Scientist: What is the target?

Colleague: It is a TNase-like domain-containing protein from Pedobacter sp. Leaf41, possibly just one domain of it. The site combines helical surface with neighbouring loops and a little strand.

Scientist: Here is the target sequence: MISCSDSGNPKIKSSNQKGKVVAVKDGDTIEILTSTNETIIIRLAEIDCPEKKQPFGQKAKQFTSDFCFGKFVEIIGNKKDRYGRTLAFVFDEYRNNLNEILVNNGLAWQYVAHSKSEILKKLEKEARNAKLGLWIDENLTPPWQWRKIRINR

And here is the starting minibinder, 67 residues long: MLKLSDEGKKRLGRAIFRYLKRKAKREFGGNLSALNPEKRIIARIIEKIYGKEAARRVMLYYYSSYQ

A model of the two together, with the target as the first chain:
């Protein structure tokens, strides 16, 4: 059941970045090449995909690759994290939102420490109720907790 | 520009997914992203026939077919 909402989209400013996806580093991290031949590392805002060694980490990476590798995307967001990655929502040429689609397919969590989005909350609930991807086993450790556990153990 | 019902959009998206998945399995070791150029061509044909919003919905149903 498709529940991705397109209502209430904000105005797209002419200053939004566009680029061709030249690398998919993992499910929530891509690299784009802009029209000025600059590369930008995009971290998908407000979501967290499983780490590479976590269950579904490679599936999330493959999904993101299928969505956008070798294609032009538009990004909304210009904030950078402490590693210089641009925090953004990523859209294909039809304005399908990759961040939302990953969550709705059970391939990412809403990253609640950095997200108050009611849309992402709803999409995750739908994926959980449908037991999609990650939610086939609801005992999975979120990536932000996974990272802390690995460090301490 | 022709009209396509929501059920028609769903069936078309699933059909494209099944076609490309089978082709990827046969020709690219199951790597669907190797067929992203063909996927783009298919989506543009749908856009030309049914319009951009229809193409958007068809591709959304395509991505939901991973389940």
């Amino acid at each position: 059941m498709i529940s991705c909402s397109d209502s209430g989209n904000p105005k797209i400013k002419s200053s939004n970045q566009k680029g061709k996806v030249v690398a998919v580093k993992d499910g929530d991290t891509i690299e784009i090449l802009t029209s000025t031949n600059e590369t930008i590392i995009i971290r998908l805002a407000e979501i967290d995909c499983p780490e590479k060694k976590q269950p579904f980490g490679q599936k999330a990476k493959q999904f993101t690759s299928d969505f956008c590798f070798g294609k032009f995307v538009e990004i909304i967001g210009n904030k950078k994290d402490r590693y210089g990655r641009t925090l953004a929502f990523v859209f294909d040429e039809y304005r399908n939102n990759l961040n939302e689609i990953l969550v709705n397919n059970g391939l990412a969590w809403q990253y609640v420490a950095h997200s108050k989005s009611e849309i992402l909350k709803k999409l995750e609930k739908e994926a959980r109720n449908a037991k999609l991807g990650l939610w086939i086993d609801e005992n999975l450790t979120p990536p932000w907790q996974w990272r802390k556990i690995r460090i301490n153990r | 520009m022709l009209k396509l019902s929501d059920e028609g959009k769903k069936r078309l998206g699933r059909a494209i997914f099944r076609y490309l998945k089978r082709k990827a399995k046969r020709e690219f070791g199951g790597n669907l992203s190797a067929l992203n150029p063909e996927k783009r061509i298919i989506a543009r044909i749908i856009e030309k026939i049914y319009g951009k919003e229809a193409a958007r919905r068809v591709m959304l149903y395509y991505y939901s077919s991973y389940q």

How do they meet?

Colleague: The binder's second and third helices and its tail face the target, around F63, D66, F67, Y94, I101 and N105. All structures and binding effects here are computed predictions, not experimental measurements. Each design is compared with the template, the best design so far.

Scientist: What do L32E and E47L in the second helix do, together with Y63M in the third?

Colleague: Predicted binding is much weaker, and no reliable complex emerges. In the template, binder L32 rests against target D66, E47 hydrogen-bonds to target Y94, and Y63 lies against target F63 and F67. The edits bring an acid near an acid, remove a hydrogen-bonding group and give up an aromatic ring. Any could be responsible.

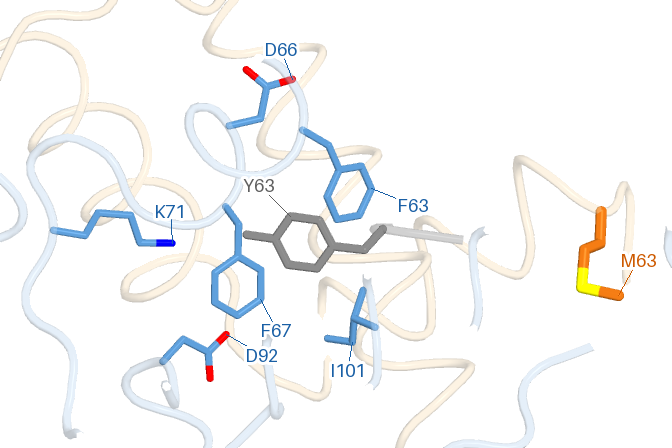
Y63M overlaid on the template's pose near target F63, F67 and I101, with the old side chain gray, the new one orange and target residues blue. The close-ups each come from a single predicted structure, whose polar contacts are dashed; only those that persist from model to model count as bonds in the text.

Scientist: What about A55L alone, in the third helix?

Colleague: This is expected to be a far weaker binder, with no dependable placement. Binder A55 sits against the ring of target Y94. Alanine's methyl group allows a close approach, and there may be no room for leucine.

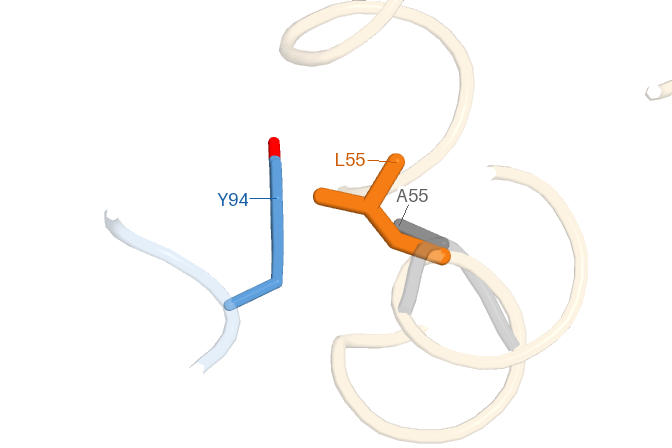
A55L overlaid on the template's pose beside target Y94.

Scientist: And L35M and E38L in the second helix, with Q67N at the tail?

Colleague: Predicted binding is greatly reduced, and the pose is uncertain. Binder L35 and E38 have no lasting target contact, while Q67 hydrogen-bonds to target N105 and touches L132. Only the tail edit alters a direct contact, but that does not establish it as the cause.

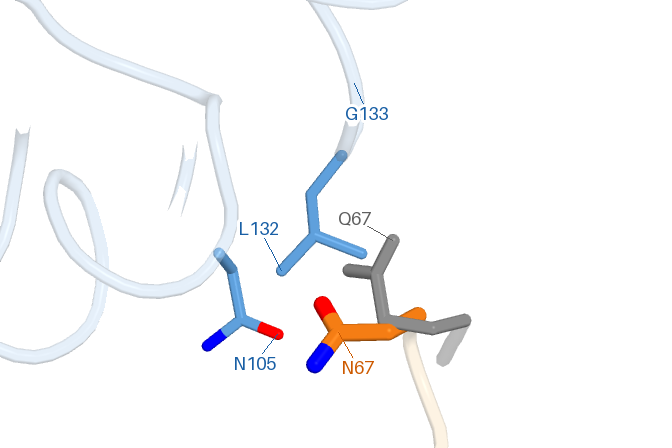
Q67N overlaid on the template's pose near target N105, L132 and G133.

Scientist: Suppose Q67N comes with L32Y and A43Y instead?

Colleague: Predicted binding is again much weaker, without a trustworthy pose. Binder L32 lies against target D66, and A43 nestles against target Y94, hydrogen-bonding to it through the backbone. Tyrosines might crowd either spot, though the combination hides each edit's effect.

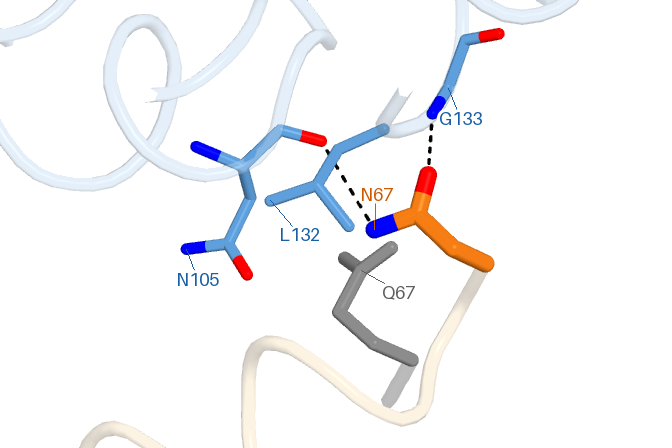
Q67N with target N105, L132 and G133.

Scientist: What does Q67N do by itself?

Colleague: Predicted binding is stronger, and this becomes the template. Binder N67 keeps the hydrogen bonds to target N105 and the contact with L132, and adds a hydrogen bond to the backbone of G133. Asparagine offers the same amide on a shorter arm, which seems to fit here.

Elsewhere, binder K39 gains a salt bridge and Y62 a hydrogen bond and packing, all with target D66, while S33 loses its backbone hydrogen bond to it. The accompanying edits probably account for the losses in the earlier Q67N combinations.

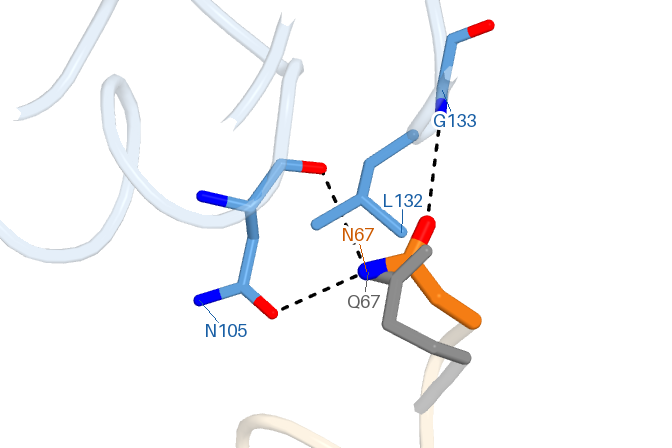
Q67N beside target N105, L132 and G133.

Scientist: How does Y62L, in the third helix, compare with that template?

Colleague: It is expected to be a much weaker binder, and its position on the target is unresolved. Binder Y62 both touches target D66 and hydrogen-bonds to it. Leucine has neither the ring nor the hydroxyl, so it plausibly makes a poor neighbour for a carboxylate.

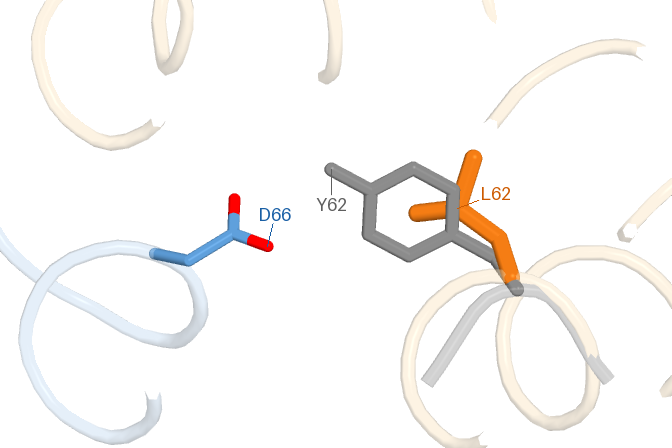
Y62L overlaid on the template's pose beside target D66.

Scientist: What happens with S33D, A55G and L60T together?

Colleague: Predicted binding is sharply reduced, with no convincing complex. Binder S33 contacts target S65, A55 contacts Y94, and L60 contacts N96 and I101. Aspartate adds negative charge near target D66, glycine removes a methyl and tends to loosen helices, and threonine offers less hydrophobic surface. Their effects cannot be separated.

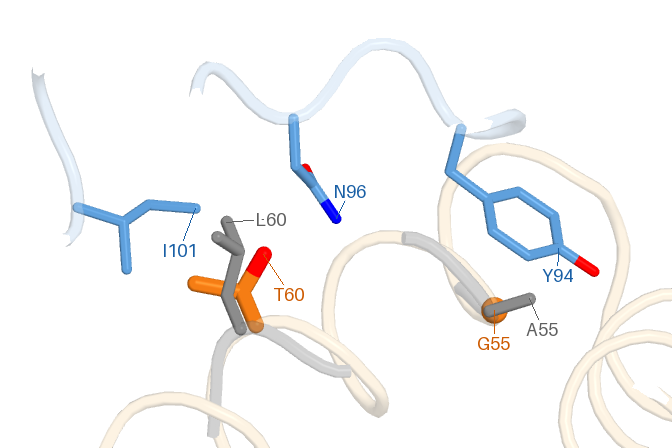
L60T and A55G overlaid on the template's pose near target Y94, N96 and I101.

Scientist: And the charge reversal R40E, in the second helix?

Colleague: Predicted binding is improved, so R40E joins Q67N in the template. Binder R40 only grazes target E93, and E40 puts a like charge near it, which would normally be unfavorable.

Other contacts shift. Binder S33 regains its backbone hydrogen bond to target D66, E47 gains packing against Y94, and Y63 reaches I101. Meanwhile the K39 salt bridge and Y62 hydrogen bond to target D66 disappear, as does binder R56's hydrogen bond to the Y94 backbone. The binder may settle differently, but these contacts do not clearly explain the gain.

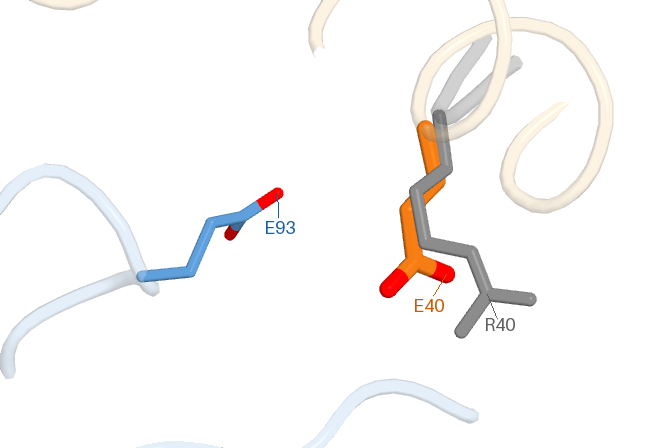
R40E beside target E93.

Scientist: What about its neighbour, with I41V?

Colleague: Predicted binding is far weaker, and no pose can be trusted. Binder I41 has no persistent target contact, so the interface offers no explanation. Losing a methyl group might disturb the binder's own packing.

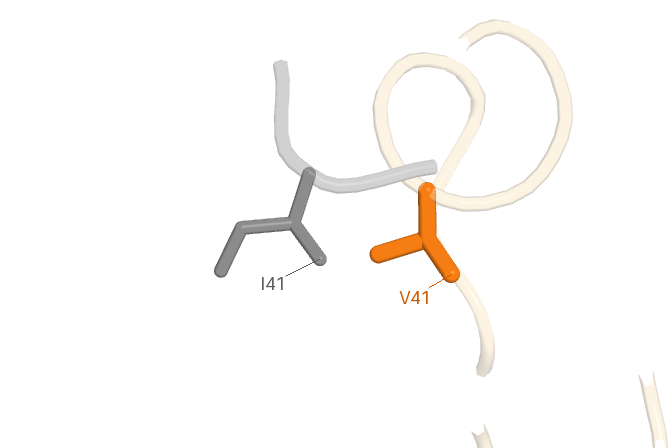
I41V, with no target residue close enough to be drawn.

Scientist: How does N36F fare, in the same helix?

Colleague: The design is expected to be a much weaker binder, with no clear docking position. Binder N36 hydrogen-bonds to the backbone of target S65, D66 and F69 and lies against K71. Its small amide suits exposed backbone groups. Phenylalanine cannot make those side-chain bonds and is probably too bulky as well.

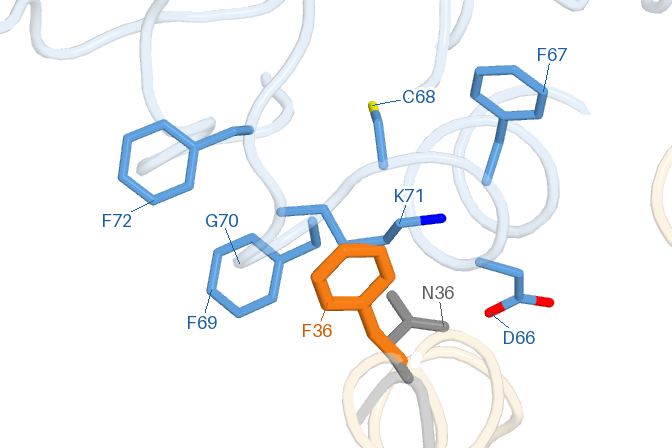
N36F overlaid on the template's pose near target D66, F69 and K71.

Scientist: And K39S, a turn further along?

Colleague: Predicted binding is greatly reduced, and the complex is poorly defined. Binder K39 hydrogen-bonds to the backbone of target D66, although it also sits near the positive K71. Serine would remove that repulsion but is probably too short to reach the backbone.

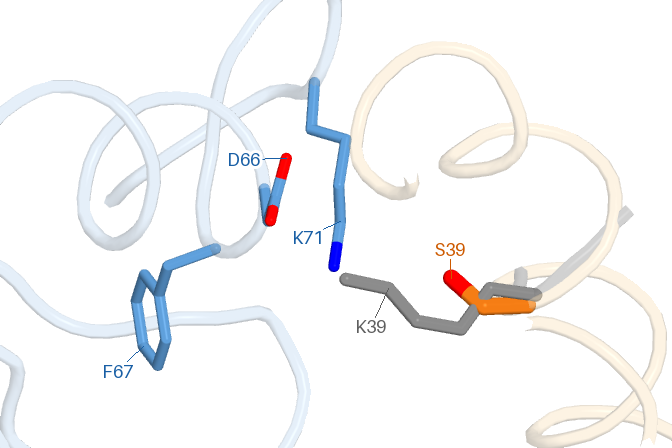
K39S overlaid on the template's pose near target D66, F67 and K71.

Scientist: What comes of combining K9L, N31D and K52R?

Colleague: Much weaker predicted binding, with no reliable pose. Binder K9, in the first helix, and N31, in a loop, make no regular target contact. Binder K52, in the third helix, lies against target Y94. Arginine keeps the charge but has a broader tip that might fit less well, though either other edit could be responsible.

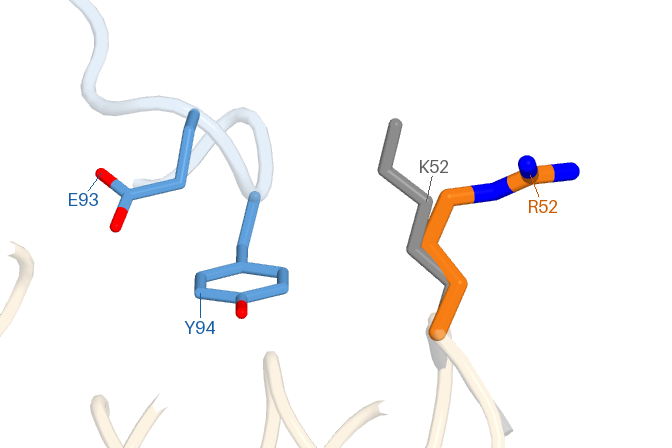
K52R overlaid on the template's pose near target E93 and Y94.

Scientist: What if K52R accompanies I41V and R57K?

Colleague: Predicted binding is far weaker here too, and the placement is uncertain. Of these binder residues, only K52 consistently touches the target, at Y94. However, I41V alone already causes a large predicted loss, so this says little about K52R or R57K.

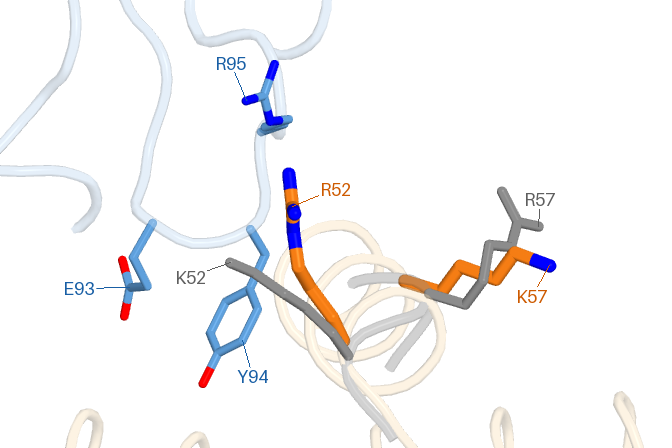
K52R and R57K overlaid on the template's pose near target E93, Y94 and R95.

Scientist: How about R11A and G13A in the first helix, with E38L in the second?

Colleague: This is expected to be a stronger binder, and all three edits enter the template. None of these positions holds a steady target contact before or after. Elsewhere, binder M59 comes to rest against target Y94, and N67 loses its hydrogen bond to G133.

Alanine favors helices much more than glycine does, so a firmer scaffold is one possibility, but no single edit can take the credit. E38L also appears in an earlier design with much weaker predicted binding, so its company seems to matter.

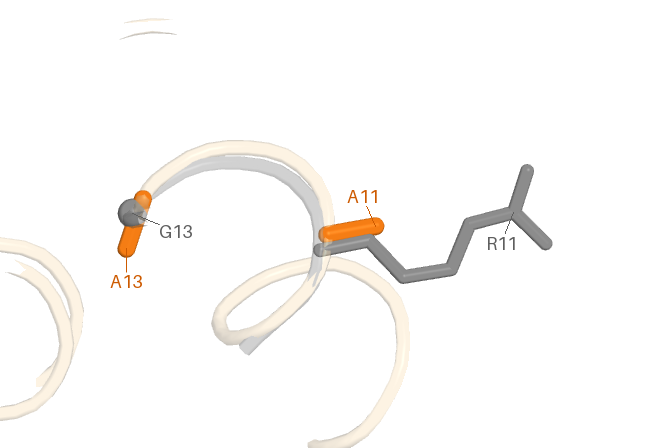
R11A and G13A, with no target residue close enough to be drawn.

Scientist: What does E47M do in the second helix?

Colleague: Predicted binding is much reduced. Binder E47 hydrogen-bonds to target Y94, whereas methionine only lies against it. Binder A43 also loses its backbone hydrogen bond to Y94, and K52 and M59 lose their packing there. The glutamate may hold that tyrosine in place for its other partners, which would also fit the loss in the combination containing E47L.

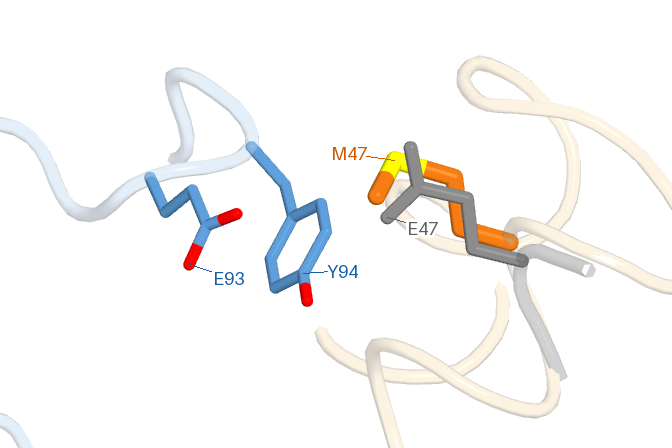
E47M near target E93 and Y94.

Scientist: And I46V, next door?

Colleague: Predicted binding is essentially unchanged, and the template stays. Neither isoleucine nor valine makes lasting contact with the target. The substitution that is so costly at binder position 41 is tolerated here, perhaps because the fold depends less on this methyl.

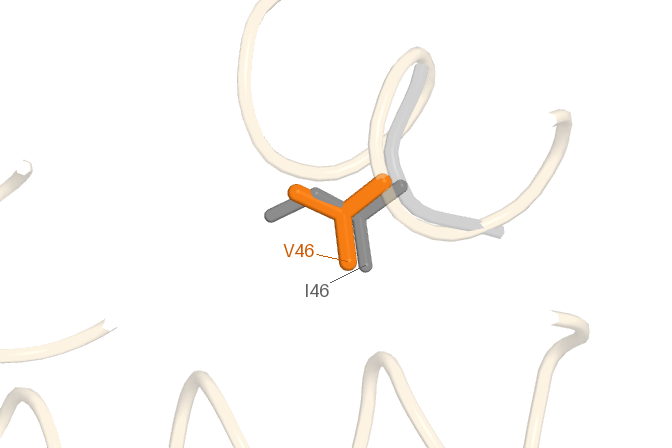
I46V, with no target residue close enough to be drawn.

Scientist: What about Y66K, near the end of the third helix?

Colleague: Predicted binding is far weaker. Binder Y66 lies against target F63 and D66 and hydrogen-bonds to D66. Lysine could in principle pair with that aspartate, but it makes no stable contact. Binder S33 also loses touch with target S65, Y63 loses I101, and N67 loses its hydrogen bond to N105. Tyrosine's rigid ring and hydroxyl seem to serve this mixed aromatic and acidic patch better than a flexible charge.

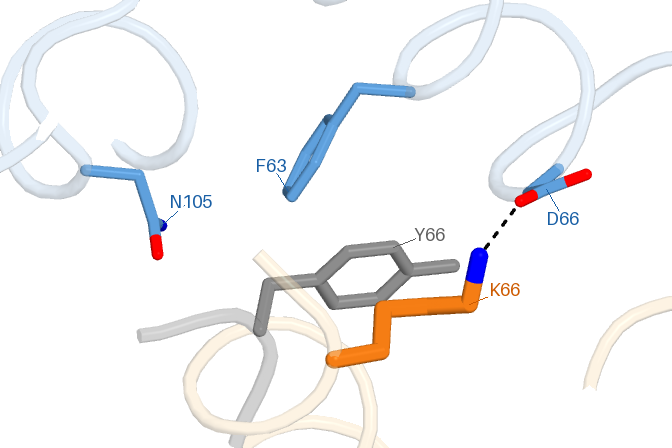
Y66K near target F63, D66 and N105.

Scientist: Which design is best overall?

Colleague: The one carrying R11A, G13A, E38L, R40E and Q67N. Its predicted binding is much stronger than the starting design's, and its interface is confidently modelled. Its sequence is: MLKLSDEGKKALARAIFRYLKRKAKREFGGNLSALNPLKEIIARIIEKIYGKEAARRVMLYYYSSYN

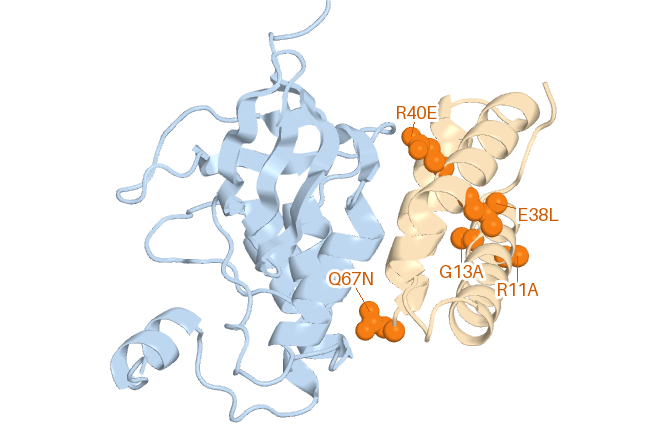
The whole final complex, with the target pale blue, the binder pale orange and side chains that differ from the start as orange spheres.

Scientist: So what does this target want from a binder?

Colleague: The predictions favor a close enclosure of target Y94, with small binder residues at 43 and 55, a hydrogen-bonding glutamate at 47, and the long side chains K52, R56 and M59 alongside. Around target D66, they favor binder N36 and K39 reaching the backbone, and tyrosines at 62 and 66. Binder L60 and Y63 cover the hydrophobic surface of target F63, F67 and I101, though neither is edited alone. At the tail, asparagine is preferred to glutamine beside target N105 and L132.

Glutamate is favored over arginine at binder position 40, for unclear reasons, and residues away from the interface matter too, notably I41. The predictions argue against extra bulk at 55, shortening K39, replacing Y66 with lysine, and trading the hydrogen-bonding groups at 36, 47 or 62 for hydrophobic ones.